The target is a CsbD-like domain-containing protein from Desulfuromonadales.

Target sequence: MTNEELRARWHQLRGLAREFWGELTGDDVNFIGGQRELLVGKLEEKYGMSREEAEKQVEEFFNSVAGPEA

Starting antibody Fv, numbered sequentially along each chain: VH: QVQLVQSGAEVKKPGSSVKVSCKASGYTFTNYNINWVRQAPGQGLEYLGIIYTKIDRTNYNEKFKGRVTITADKSTSTAYMELSSLRSEDTAVYYCARQPFIIELVDDPFDVWGQGTMVTVSS VL: DVVMTQSPLSLPVTLGQPASISCRSSQSLSDGDESRQFYWFQQRPGQSPRRLIYQASKRSSGVPDRFSGSGSGTDFTLKISRVEAEDVGVYYCMQTWENPPTFGQGTKLEIK

Every structure and outcome here is a computed prediction, not a measurement.

## Trial 1: Heavy 52 and 55, light 31

Changing heavy tyrosine 52 to lysine, heavy isoleucine 55 to leucine and light aspartate 31 to proline gives a design that ranks far lower than the start, which remains the reference, the best design so far. Originally, heavy Tyr52 hydrogen-bonds to the backbone of target Glu19 and Phe20, heavy Ile55 rests against that phenylalanine, and light Asp31 forms a salt bridge with target Arg14. The variant cannot be placed reliably, so its contacts are unknown.

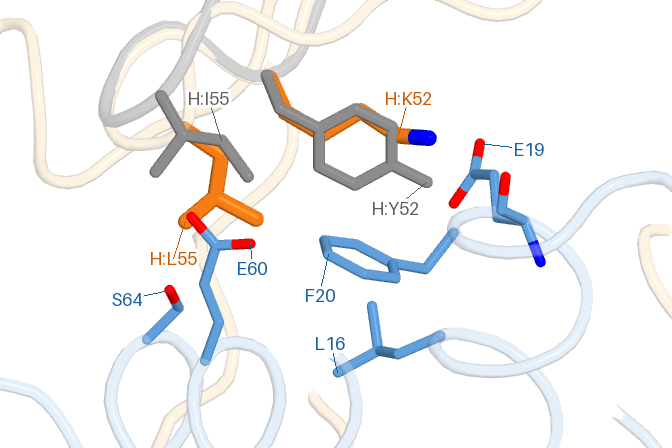
Heavy tyrosine 52 to lysine and isoleucine 55 to leucine, overlaid on the earlier pose, with old side chains gray, new ones orange and target residues, including Glu19 and Phe20, blue. These views use one predicted model apiece and draw its polar contacts as dashes; the text counts only contacts that most of the models share.

## Trial 2: Heavy 57 and 59

With heavy arginine 57 to leucine and heavy asparagine 59 to phenylalanine, the design is far less likely to bind, by the model. The original side chains hydrogen-bond to the target backbone at Phe20 and Glu19, respectively. Neither hydrophobic replacement can do that, which may explain the drop, though there is no dependable pose to check.

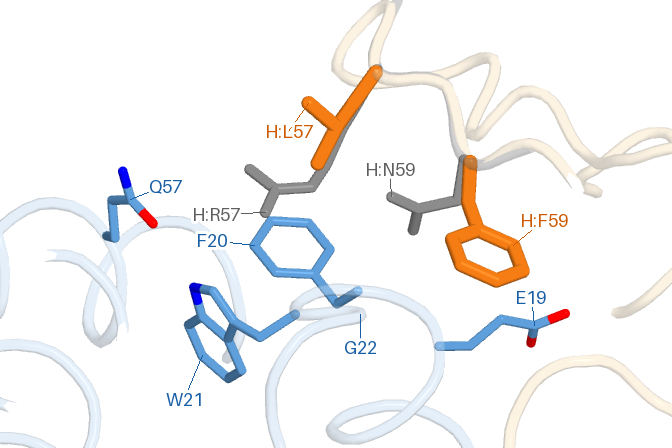
Heavy arginine 57 to leucine and asparagine 59 to phenylalanine, overlaid on the earlier pose beside target Glu19 and Phe20.

## Trial 3: Heavy 101

A single change, heavy phenylalanine 101 to alanine, ranks far higher and becomes the reference. The ring lies against target Leu16, Phe20, Phe61, Ser64 and Val65, whereas alanine makes a backbone hydrogen bond with target Ala66. Hydrogen bonds around target Glu19 also rearrange. In this setting, removing bulk may let the loops settle more comfortably.

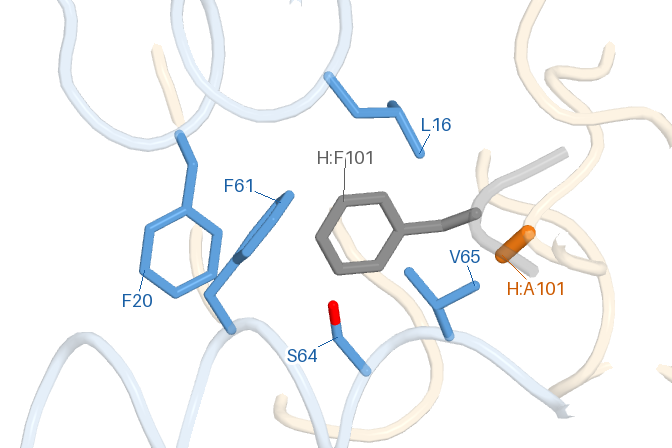
Heavy phenylalanine 101 to alanine, near target Leu16, Phe20, Phe61 and Val65.

## Trial 4: Heavy 52, light 30 and 37

Heavy tyrosine 52 to leucine, light serine 30 to aspartate and light glutamine 37 to aspartate together rank higher, and all three carry forward. Light Gln37 simply touches target Arg14, while Asp37 forms salt bridges with both Arg14 and Arg18, a plausible benefit of matching charges. Heavy Leu52 gives up tyrosine's hydrogen bonds but stays against target Glu19 and Phe20. Light 30 only grazes the target either way. The pose also shifts, so no single change can take the credit.

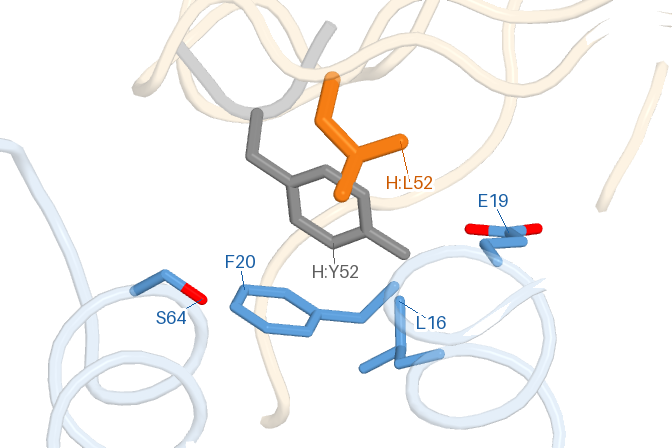
Heavy tyrosine 52 to leucine, beside target Glu19 and Phe20.

## Trial 5: Light 31, 36 and 99

Three light changes, aspartate 31 to asparagine, arginine 36 to threonine and asparagine 99 to glutamate, make binding less likely, by the model. Light Asn99 hydrogen-bonds to the backbone of target Arg18 and Gly22, but glutamate merely rests against the glycine. Losing the amide's hydrogen-bond donor may matter, since the other two positions have little contact to lose.

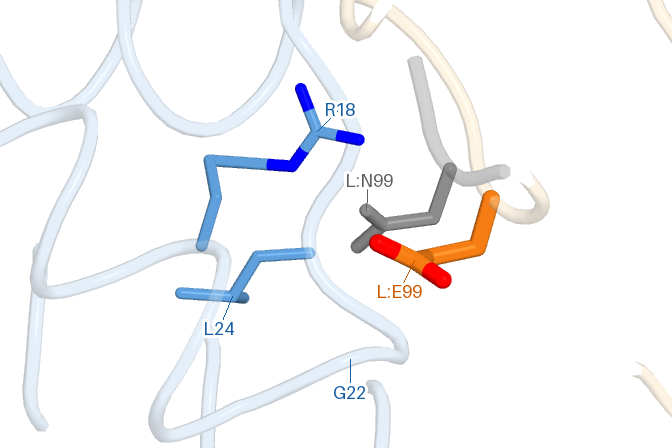
Light asparagine 99 to glutamate, near target Arg18 and Gly22.

## Trial 6: Heavy 57, light 30 and 36

This trial combines heavy arginine 57 to lysine, light aspartate 30 to serine and light arginine 36 to tyrosine, and ranks lower. Lysine preserves both the packing and the hydrogen bond at target Phe20, while the light positions lose only faint contacts with target Asn30 and His11. The contacts do not clearly explain the decline.

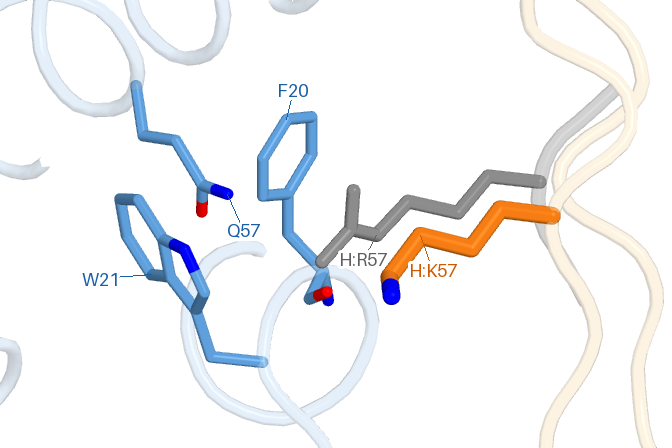
Heavy arginine 57 to lysine, with target Phe20, Trp21 and Gln57.

## Trial 7: Heavy 50 and 57

Pairing heavy isoleucine 50 to valine with heavy arginine 57 to threonine lowers the ranking. Heavy Val50 scarcely reaches target Glu19, where isoleucine packs, and heavy Thr57 loses arginine's hold on target Phe20. Both replacements may be too short.

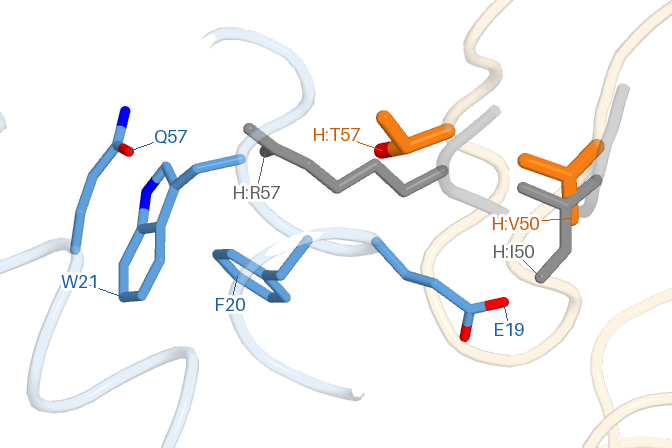
Heavy isoleucine 50 to valine and arginine 57 to threonine, near target Glu19 and Phe20.

## Trial 8: Heavy 57 and 102

Heavy arginine 57 to tyrosine plus heavy isoleucine 102 to threonine leaves the design far less likely to bind, by the model. Tyrosine still leans on target Phe20 but lacks the hydrogen bond to its backbone. Threonine keeps isoleucine's contacts with target Val65 and Gly67, though with less hydrophobic surface. Either difference could contribute.

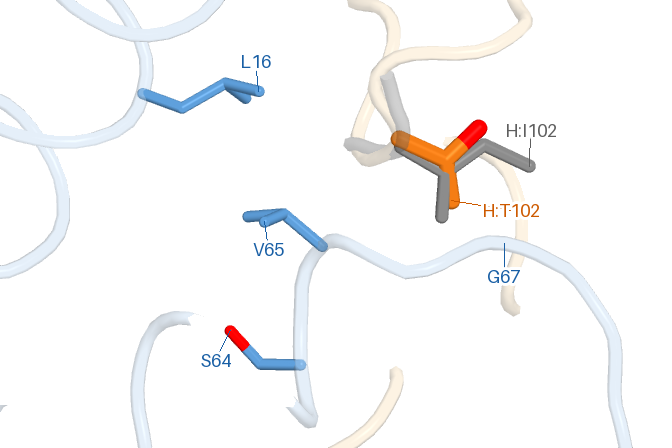
Heavy isoleucine 102 to threonine, beside target Val65 and Gly67.

## Trial 9: Heavy 103

Changing heavy isoleucine 103 to leucine leaves the ranking about the same, and the reference keeps isoleucine. Both residues sit against target Arg9, Gln12 and Leu13 and make a backbone hydrogen bond with target Val65, where leucine adds some packing. The site appears to accept either hydrophobic shape.

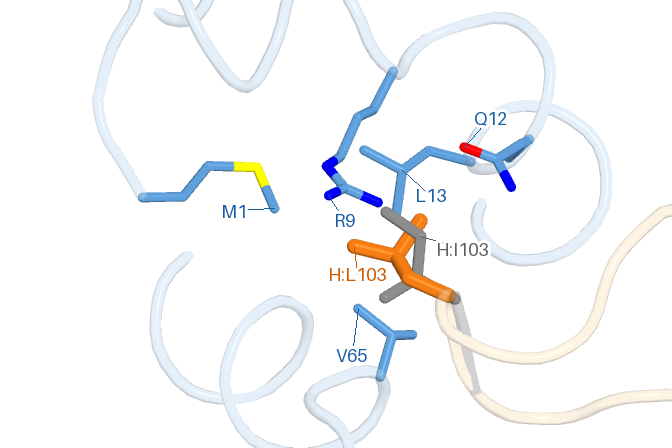
Heavy isoleucine 103 to leucine, among target Arg9, Gln12, Leu13 and Val65.

## Trial 10: Heavy 54 and 100

The variant with heavy lysine 54 to asparagine and heavy proline 100 to leucine ranks lower. Lysine hydrogen-bonds to the target backbone at Ser64 and Gly67, while the shorter asparagine reaches only Ser64. Heavy Leu100 makes only glancing contact, and removing proline may loosen its loop.

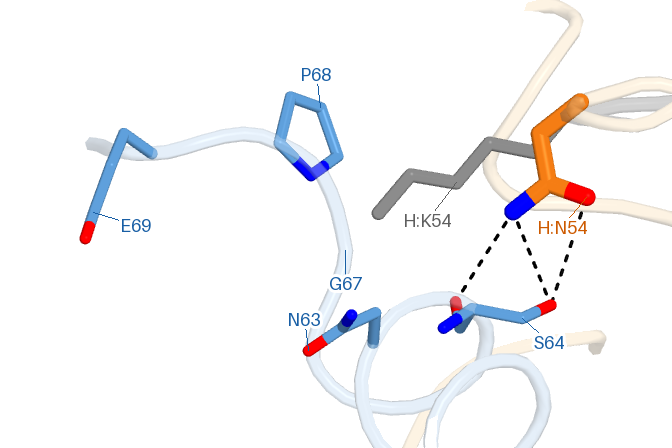
Heavy lysine 54 to asparagine, near target Ser64 and Gly67.

## Trial 11: Heavy 99 and 101

Heavy glutamine 99 to serine and heavy alanine 101 to phenylalanine make the design more likely to bind, by the model, and it becomes the reference. Serine gives up glutamine's hydrogen bond to target Glu19. The restored ring meets target Ser64 and Val65, and heavy Val106 gains contact with target Gln12 and Leu16.

Since removing this ring helps in trial 3, its value seems to depend on its surroundings. The smaller heavy Ser99, or the changes from trial 4, may help accommodate it.

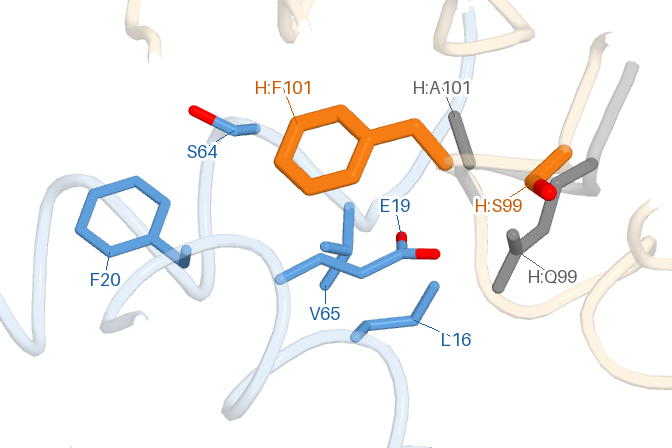
Heavy glutamine 99 to serine and alanine 101 to phenylalanine, with target Glu19, Ser64 and Val65.

## Trial 12: Light 30 and 36

Light aspartate 30 to glutamine, together with light arginine 36 to asparagine, ranks lower. In the current reference, the backbone of light Asp30 hydrogen-bonds to target Asn30, and light Arg36 lies against target His11 and bonds to its backbone. Both bonds disappear, and new salt bridges to target Arg14 apparently fail to compensate.

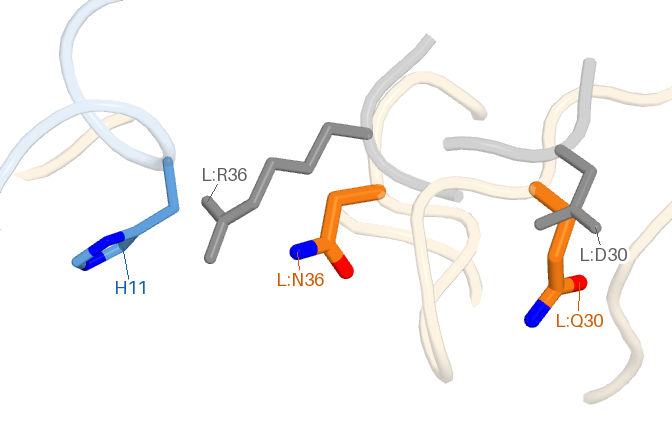
Light aspartate 30 to glutamine and arginine 36 to asparagine, with target His11.

## Trial 13: Heavy 50 and 101, light 33

After heavy isoleucine 50 to threonine, heavy phenylalanine 101 to methionine and light aspartate 33 to threonine, the model rates binding as less likely. Heavy Met101 contacts target Phe20 and Phe61 instead of Ser64 and Val65, and light 33 loses a marginal contact with target His11. Heavy Thr50 only brushes target Glu19. That echoes trial 7 and suggests size matters there, though neither trial isolates it.

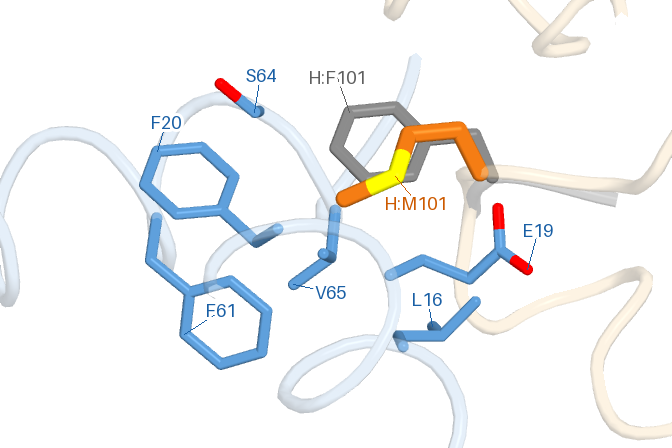
Heavy phenylalanine 101 to methionine, among target Phe20, Phe61, Ser64 and Val65.

## Trial 14: Heavy 33 and 103, light 31

Combining heavy asparagine 33 to histidine, heavy isoleucine 103 to glutamine and light aspartate 31 to leucine sends the ranking far lower. Histidine loses asparagine's hydrogen bond to target Glu19. Heavy Gln103 retains only a faint contact with target Arg9, losing isoleucine's packing and backbone bond, so a polar side chain may fit poorly here. Light Leu31 gains packing against target Arg14 and Asn30, seemingly too little to offset this.

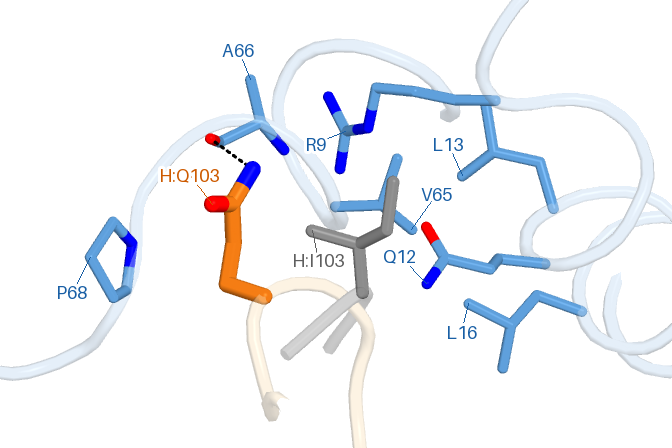
Heavy isoleucine 103 to glutamine, near target Arg9, Gln12, Leu13 and Val65.

## Trial 15: Heavy 106, light 97

With heavy valine 106 to isoleucine and light tryptophan 97 to leucine, the design is far less likely to bind, by the model. Heavy Ile106 keeps valine's contacts with target Gln12 and Leu16. Light Trp97 covers target Gly26 and Asp27 and shares a backbone hydrogen bond with the glycine, while leucine trades all this for a bond from its backbone to target Arg18. Losing the broad ring is the likelier cause, although the changes are not tested separately.

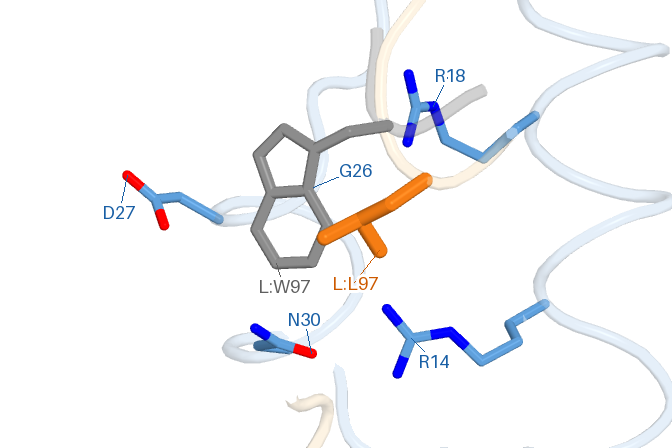
Light tryptophan 97 to leucine, near target Arg18, Gly26 and Asp27.

## What this target wants

The best design is the one from trial 11, which ranks far higher than the start. It carries heavy tyrosine 52 to leucine, heavy glutamine 99 to serine, light serine 30 to aspartate and light glutamine 37 to aspartate, and its interface is predicted with confidence.

Final sequence: VH: QVQLVQSGAEVKKPGSSVKVSCKASGYTFTNYNINWVRQAPGQGLEYLGIILTKIDRTNYNEKFKGRVTITADKSTSTAYMELSSLRSEDTAVYYCARSPFIIELVDDPFDVWGQGTMVTVSS VL: DVVMTQSPLSLPVTLGQPASISCRSSQSLDDGDESRDFYWFQQRPGQSPRRLIYQASKRSSGVPDRFSGSGSGTDFTLKISRVEAEDVGVYYCMQTWENPPTFGQGTKLEIK

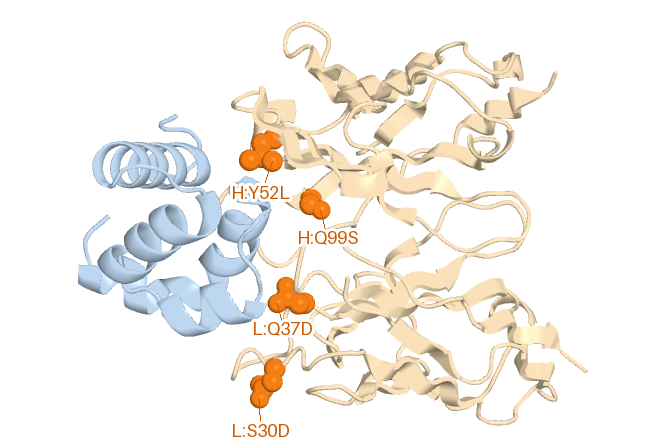
The final complex, with the target pale blue, the binder pale orange and side chains that differ from the start as orange spheres.

Around target Glu19 and Phe20, the predictions favor hydrophobic packing from heavy Ile50, Leu52 and Ile55, alongside hydrogen-bond donors at heavy Asn33, Arg57 and Asn59. Heavy Phe101, Ile102, Ile103 and Val106 supply nonpolar surface for the patch around target Gln12, Leu13, Leu16 and Val65, while heavy Lys54 reaches the backbone of target Ser64. Leucine serves about equally at heavy 103, and the preferred size at heavy 101 appears to depend on context.

On the light chain, the predictions favor an acidic residue at 37 facing target Arg18, a broad aromatic at 97 over target Gly26 and Asp27, and keeping Asp30 and Arg36 beside target Asn30 and His11.

Most changes are tested in groups, so the cautions are inferences. The predictions favor designs that avoid shortening heavy Ile50, replacing heavy Arg57 or light Arg36, making heavy 102 or 103 polar, or removing the ring of light Trp97.